# Shaping a minibinder for a GNAT family N-acetyltransferase

The starting design is a 66-residue minibinder that lays a strand and a helix against its target, a GNAT family N-acetyltransferase. Every structure and binding effect described here is computed, not measured.

Target sequence: MTLDAPLPLKEQHRFSDFDCGETSLNEWLNKRAKSNQISGASRTYVVCDNGKVVAFYSLASGGVTSLSCSGNIKRNMPNPIPVVFLARLAVANSHKRRGIGRALVRDAVIRVVAAAETIGIRAFVIHAIDSHAKEFYQSLGFESSPLDPLMLMATLTSLRLNLVEKI

Starting binder: MKVLDKAKYKNTLIVLSEDEYGNKWLTFYYFGKYKYEYTVPFFNLSEKRIKKRGLNIAKRLEKMLQ

Predicted complex (target, then binder):
């Protein structure tokens, strides 16, 4: 299966029948994603198959308290610490179990690392839904917050190392 | 922000809110030996899961700030 890399959500993308099995995510894509794209509240990236959206993720900027961070993340940083959240990620039921979800996370990491060359971003933050998702994020260099074991964080330095290291 | 629920654990008030973009937020107001405030967004978790996370966060916050 060869799908194109994620692209920014645009007007021509078709997603009215998108179904990932989670009503809240289906509805967010259909009702909120375009307006959030325009307002700058988040940036959504989509994967298409035959012109239809089959997966997406969104990035949102924000801050996290220094108490939620390990010492290495918060050292010499303002409070709140500037971060990007992987806000939402969904794969259509028709396309699950093909590694698309993990590929989206990797694409998001690459994109955030690139953005950090231009704006101040200390860390990339993800809320894991369960321990299985947490283990995957840990394999990419994310670490648990002291305040919330399911809030995972990685510095941009750590993420660059994991992207480059194929040794 | 619209407040959806509140809870208290020891010296910590936990407020669940929703913004105009449909995101959920937890705000922690700690009123113990020190005053502290922490707000964190949640994007793709159910209200039930967020509330459970909130209680656990408050327990850890109490331990760190006591």
């Amino acid at each position: 299966m060869t799908l194109d890399a994620p692209l920014p959500l645009k007007e021509q993308h078709r997603f009215s029948d998108f179904d990932c099995g989670e009503t809240s995510l289906n509805e967010w894509l259909n009702k909120r994603a375009k307006s959030n794209q325009i307002s700058g509240a988040s940036r959504t990236y989509v994967v298409c198959d035959n012109g239809k959206v089959v997966a997406f993720y969104s990035l949102a900027s924000g801050g996290v308290t220094s108490l939620s961070c390990s010492g290495n993340i918060k050292r010499n940083m303002p409070n709140p610490i500037p971060v990007v959240f992987l806000a939402r990620l969904a794969v259509a039921n028709s396309h699950k179990r093909r590694g698309i979800g993990r590929a989206l996370v990797r694409d998001a990491v690459i994109r955030v690392v690139a953005a950090a060359e231009t704006i101040g971003i200390r860390a990339f933050v993800i809320h894991a839904i369960d321990s299985h998702a947490k283990e995957f994020y840990q394999s990419l260099g994310f670490e648990s917050s002291p305040l919330d074991p399911l809030m995972l964080m990685a510095t941009l330095t750590s993420l660059r190392l994991n992207l480059v290291e194929k040794i | 922000m619209k407040v959806l629920d509140k809870a208290k654990y020891k010296n910590t008030l936990i407020v669940l809110s929703e913004d105009e973009y449909g995101n959920k937020w937890l705000t922690f107001y700690y009123f113990g030996k020190y005053k502290y405030e922490y707000t964190v967004p949640f994007f793709n978790l159910s209200e039930k899961r967020i509330k459970k996370r909130g209680l656990n966060i408050a327990k850890r916050l109490e331990k760190m700030l006591q």

On the binder's fourth strand, Pro41, Phe42 and Phe43 meet the target's strands around Phe85, Arg88 and His127. The binder's helix lies along the target's Ile129 and its loop from Leu147 to Leu150, while binder Glu20 and Tyr21 reach target Arg32 and Asn36.

All changes are to the binder. Each variant is built on and compared with the reference, the best design so far.

## 1. V40A + F42E

Val40 grazes target His127 and Met151, and Phe42 packs against His127. How does the binder compare after these changes?

It is predicted to bind worse, with no reliable placement on the target. Lost nonpolar surface beside His127 is a plausible cause, though neither change is tested alone.

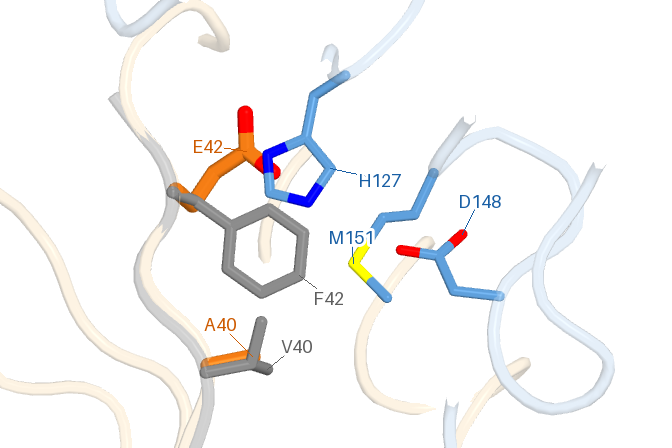
F42E and V40A near target His127, Asp148 and Met151, with old side chains gray, new ones orange and target residues blue. These views use one predicted model apiece and draw its polar contacts as dashes; some don't hold up in repeat predictions, and the text doesn't count them.

## 2. Y21F

Tyr21, in a loop, rests on target Asn36 and Ala41. Is the Y21F version a better binder?

No, they are predicted to be on par. Phenylalanine keeps that packing, and its backbone hydrogen-bonds to target Trp28 and Asn36. The hydroxyl seems dispensable.

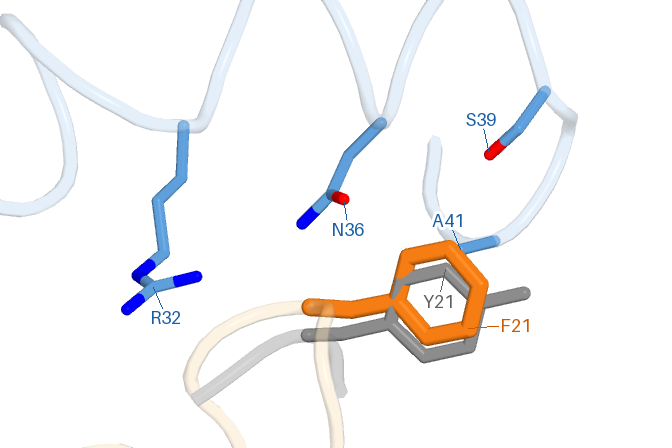
Y21F beside target Arg32, Asn36, Ser39 and Ala41.

## 3. E20F + G22L + F43M + R49E

Glu20's backbone bonds to target Arg32, and Gly22 brushes Arg32 and Arg88. Phe43 packs among target Ala60, Phe85, Ala87 and Arg88, while Arg49 holds Ile129. Would you keep this variant?

Drop it; predicted binding suffers. Its position on the target becomes uncertain. Losing the well-surrounded Phe43 ring may matter, but the other changes could contribute.

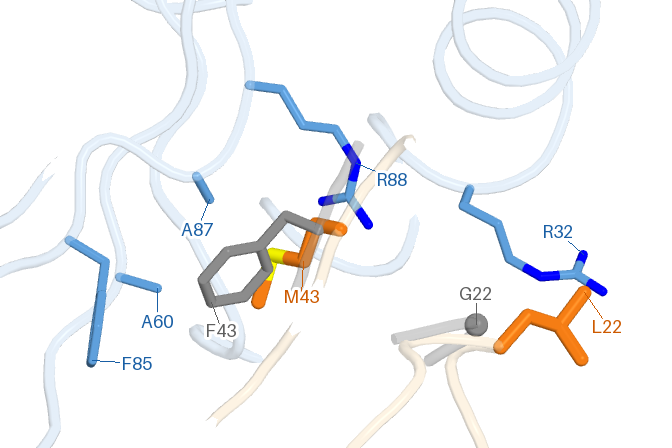
F43M and G22L with target Arg32, Ala60, Phe85, Ala87 and Arg88.

## 4. V15I + N23D + N44Q + M64A

Val15 has no lasting target contact. Asn23 hydrogen-bonds to target Arg88, Asn44 touches Leu25, and Met64 packs on Leu67 and Leu147. How would you rate these changes?

Neutral, the prediction suggests. Asp23 forms a salt bridge with Arg88 and Gln44 reaches it too, but Ala64 loses contact and binder Glu20, Tyr21 and Arg49 shed interactions. Gains and losses may cancel.

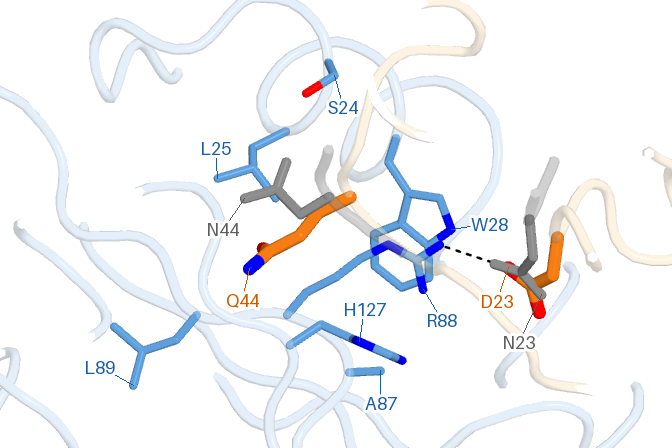
N44Q and N23D near target Leu25, Trp28 and Arg88.

## 5. Y36A + F43W + N56L + R60Y

Tyr36 touches target Thr65 and Leu67, Phe43 sits against Phe85 and Ala87, and Arg60 lies on Leu147 and Pro149. Asn56 has no steady partner. What is the effect on binding?

Negative, as modelled. No dependable complex emerges. Tryptophan may be too bulky at position 43, although Tyr36's packing is also removed.

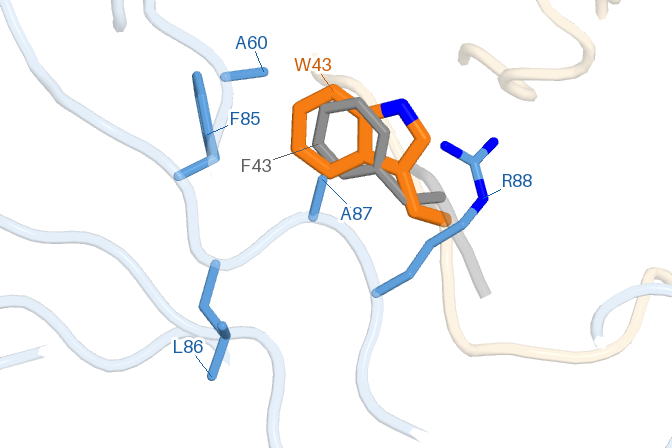
F43W with target Ala60, Phe85, Ala87 and Arg88.

## 6. N23D + F42Q + R53Y + L65A

Asn23 bonds to target Arg88, Phe42 covers His127, and Leu65 touches Leu67. Arg53 hydrogen-bonds to target His127 and forms a salt bridge with Asp148. How does the changed binder compare?

It is predicted to bind far worse and finds no convincing pose. N23D was tolerated in variant 4, so suspicion falls on the others, particularly R53Y, which removes the charge facing Asp148.

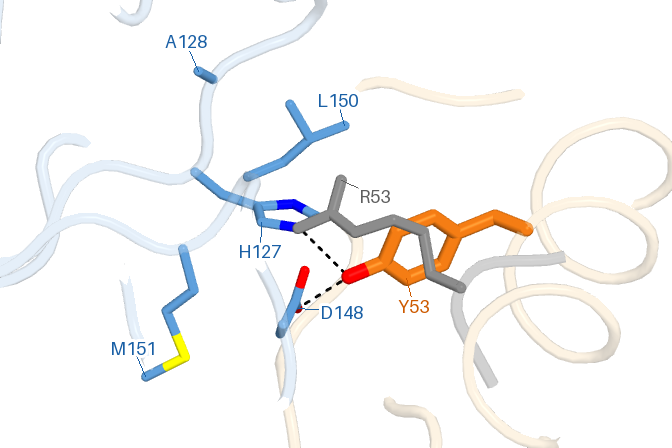
R53Y near target His127, Asp148 and Leu150.

## 7. L61F

Leu61, on the helix, packs against target Leu147. Does L61F make a better binder?

No, computed binding is about equal. Phe61 touches target Leu67 instead, apparently trading one hydrophobic contact for another.

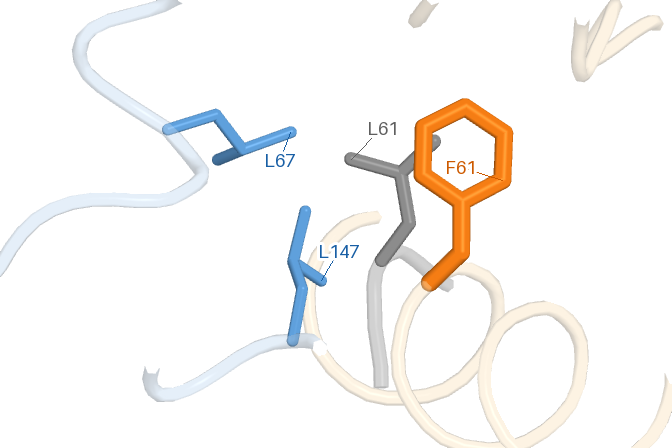
L61F with target Leu67 and Leu147.

## 8. F43L + R49M + R53H + I57L

Phe43 packs around target Ala87. Along the helix, Arg49 meets target Ile129, Arg53 pairs with Asp148, and Ile57 touches Leu147 and Asp148. Keep or drop?

Drop it; binding is expected to weaken. The binder cannot be placed with confidence. Histidine is shorter than arginine and mostly uncharged, so it probably cannot replace the salt bridge, but Phe43's ring disappears too.

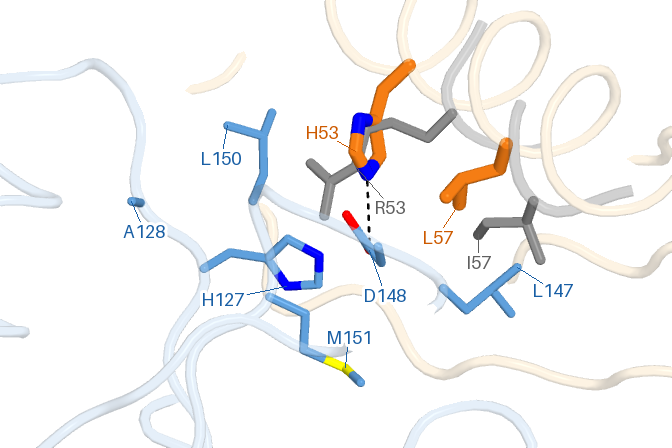
R53H and I57L near target His127, Leu147, Asp148 and Leu150.

## 9. N44M

Asn44, in the loop after the fourth strand, touches target Leu25. How does N44M rate?

Most likely neutral for predicted binding. Methionine also reaches target Arg88 and Leu89, so extra contact alone evidently need not help.

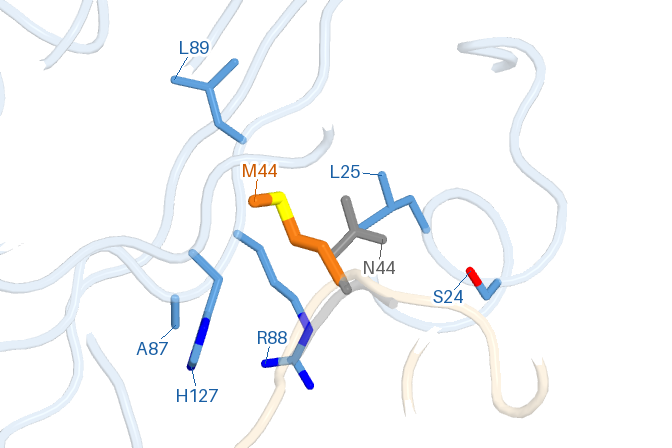
N44M near target Leu25, Arg88 and Leu89.

## 10. G22Y + F42N + F43H + N56L

Gly22 skims target Arg32 and Arg88, Phe42 and Phe43 pack on the target's strands, and Asn56 makes no steady contact. What do these changes do to binding?

The predicted effect is strongly negative, leaving no trustworthy pose. Making both phenylalanines polar probably costs packing, and tyrosine may crowd position 22.

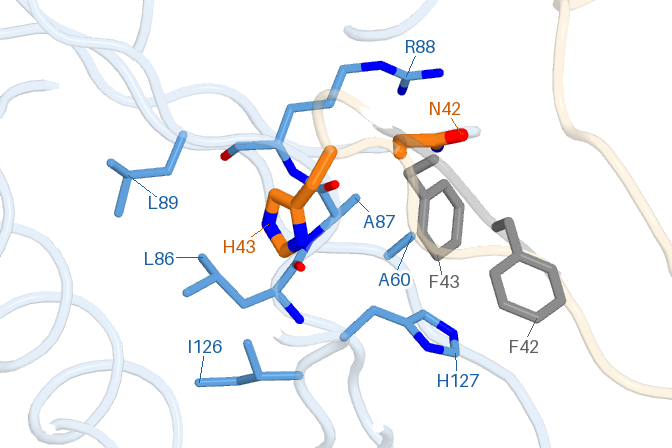
F43H and F42N near target Ala60, Ala87, Arg88 and His127, with the variant laid onto the earlier design's pose.

## 11. R49Y

Arg49, early in the helix, packs on target Ile129 and hydrogen-bonds to its backbone. Following R49Y, how does the binder compare?

It is predicted to bind better and becomes the reference. Tyr49 still packs on Ile129 and bonds to the backbone of target Ala128. Nearby, binder Asn44 gains target Ser24 and Arg88, and Leu45 shifts from Ile129 to His127. A rigid ring with a polar tip plausibly suits this mix of hydrophobic side chain and exposed backbone.

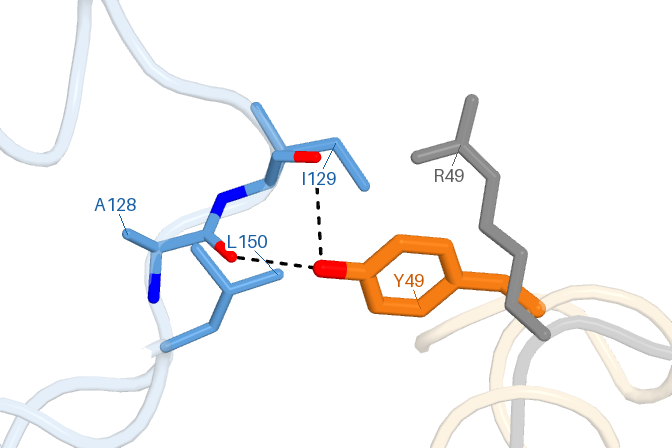
R49Y with target Ala128, Ile129 and Leu150.

## 12. Y21H + G22D

Tyr21 packs on target Asn36 and Ala41, and Gly22 only just reaches Arg32 and Arg88. Is this version the better binder?

No, the prediction puts them level. His21 exchanges packing for a hydrogen bond to Asn36, and Asp22 forms a salt bridge with Arg32. Contacts lost by binder Glu20 and Asn44 may offset this.

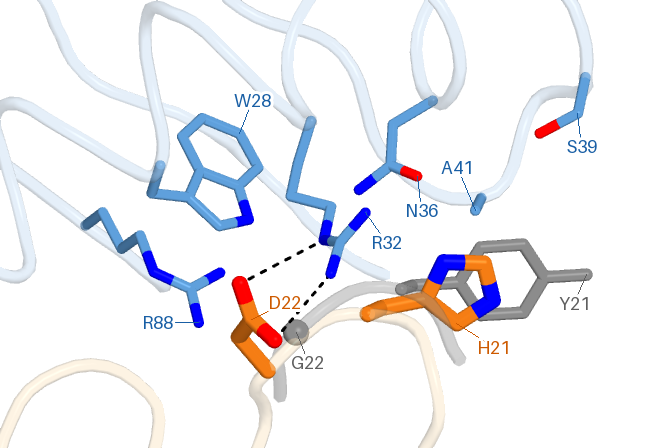
Y21H and G22D near target Trp28, Arg32, Asn36 and Arg88.

## 13. E20D + P41V

Glu20's backbone bonds to target Arg32. Pro41 packs on target Phe85, with a backbone hydrogen bond to His127. Would you keep these changes?

Drop them; predicted binding suffers badly. Both new residues retain those interactions, and the modest shifts elsewhere do not explain so large a fall. Proline's stiffness may help shape the strand, but E20D cannot be excluded.

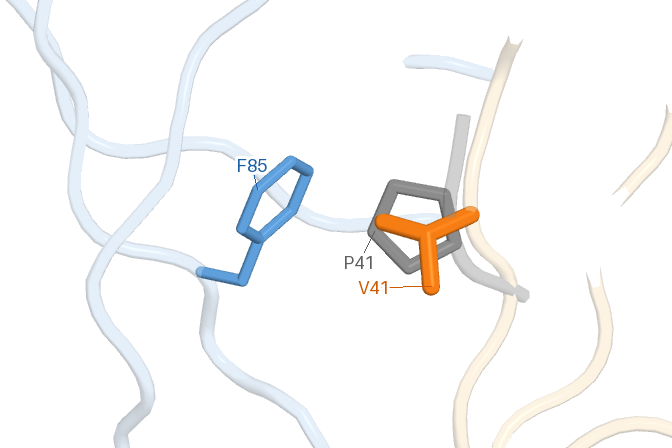
P41V against target Phe85.

## 14. E20Y + Y21Q + P41Y + F42L

Glu20 and Tyr21 meet the target around Trp28, Arg32 and Asn36, while Pro41 and Phe42 engage Phe85 and His127. How would you rate this set?

Very harmful, by prediction, with no well-defined pose. Positions 20 and 41 again change together, so their roles remain entangled.

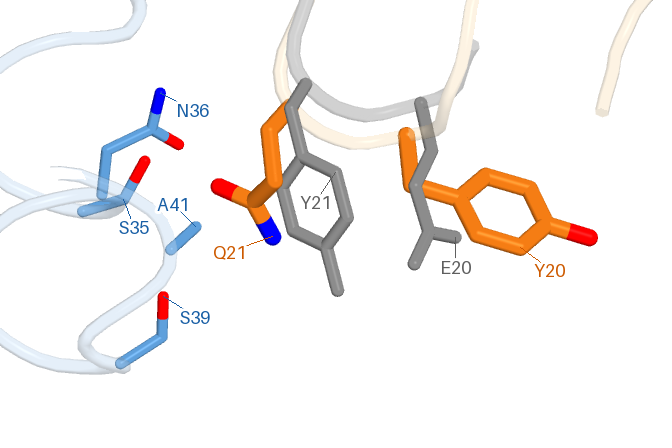
Y21Q and E20Y near target Ser35, Asn36, Ser39 and Ala41.

## 15. Y34P + T39P + L45F + E47I

Of these residues, only Leu45 steadily touches the target, at His127. What is the effect?

Negative, in the computed comparison. Phe45 packs on target Ile129 instead, and binder Tyr36, Phe43 and Asn44 lose contacts. Proline has no backbone amide hydrogen, so at position 39 it may disturb the binding strand.

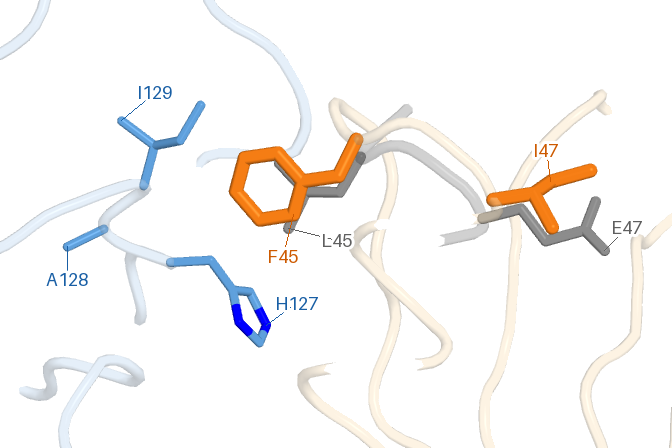
L45F and E47I, shown with target His127, Ala128 and Ile129.

## 16. Y36I + F42Y

Tyr36 hydrogen-bonds to target Thr65 and packs on Leu67, and Phe42 lies against His127. How does this pair compare with the reference?

Predicted binding is worse. Ile36 keeps Leu67 but loses Thr65, while Tyr42 adds a hydrogen bond to target Asp148. Variant 7 lost the Thr65 bond without harm, so the missing ring or the added hydroxyl is a likelier cause.

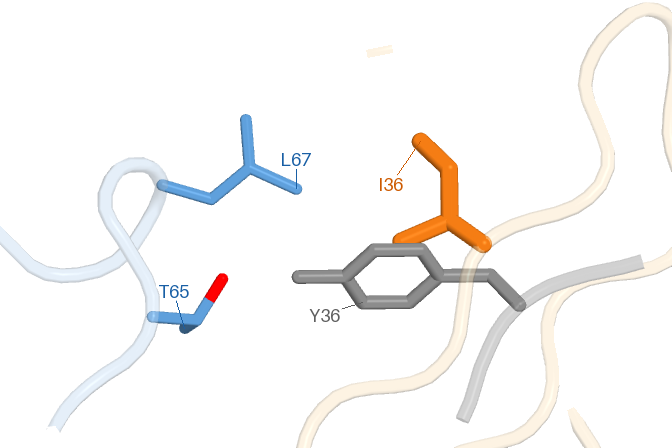
Y36I with target Thr65 and Leu67.

## 17. Y38F + L45F

Tyr38 packs on target Val64, Thr65 and Leu147, and Leu45 touches His127. Is this the better binder?

Yes, by prediction, and it becomes the reference. Phe38 stays on Thr65 and Leu147, while Phe45 spans His127 and Ile129. Nonpolar rings plausibly suit both patches, though the credit cannot be divided. The result also suggests that L45F was not the trouble in variant 15.

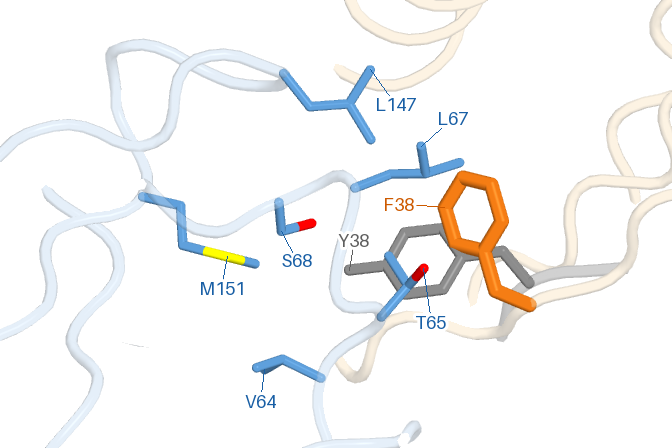
Y38F near target Val64, Thr65, Leu67 and Leu147.

## 18. A7S + Y34Q + I50L + Q66E

Ala7 lies in the first strand, Tyr34 in a loop, Ile50 in the helix and Gln66 at the chain's end, all without steady target contact. Keep or drop?

Keep it as the reference; predicted binding improves. The new residues make no steady contact either. Elsewhere, binder Phe43 regains target Ala60 and several hydrogen bonds rearrange, so any benefit is presumably indirect.

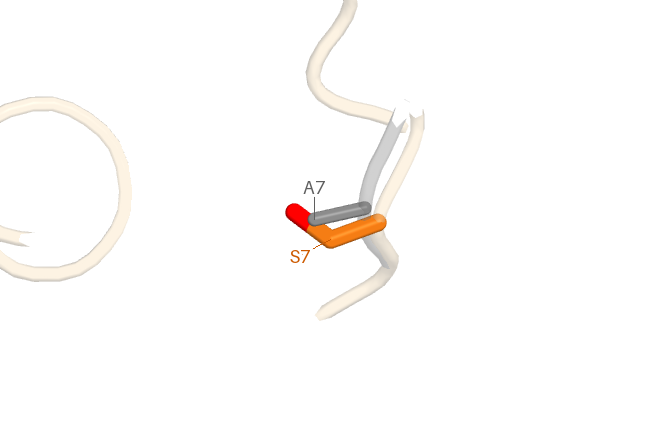
A7S, with no target residue close enough to be drawn.

## The resulting design

Variant 18 is the best overall, carrying A7S + Y34Q + Y38F + L45F + R49Y + I50L + Q66E. It is predicted to bind far better than the start, with a confidently modelled interface.

Final binder: MKVLDKSKYKNTLIVLSEDEYGNKWLTFYYFGKQKYEFTVPFFNFSEKYLKKRGLNIAKRLEKMLE

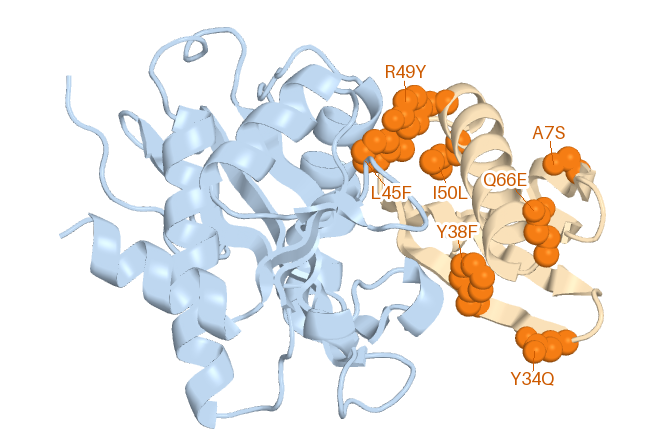
The final complex, with the target pale blue, the binder pale orange and side chains that differ from the start as orange spheres.

## What this target wants

The predictions favor a binder strand with Pro41 on target Phe85, Phe42 on His127, and Phe43 among Ala60, Phe85, Ala87 and Arg88. They also favor positively charged Arg53 opposite target Asp148. Every variant replacing one of these fares worse, although none is changed alone.

Around that core, they favor aromatic side chains: Tyr49 on target Ile129, the best-isolated gain, and the pair of Phe38 near Leu147 and Phe45 across His127 and Ile129. Binder Ile57, Leu61 and Met64 supply hydrophobic packing on target Leu147. Positions 21, 22, 23, 44, 61 and 64 accept some variation, and added salt bridges to target Arg32 or Arg88 bring no net predicted gain.

The predictions argue against polar or resized replacements at 42 and 43, losing the charge at 53, changing Glu20 and Pro41 together and, more tentatively, putting a new proline in the binding strand.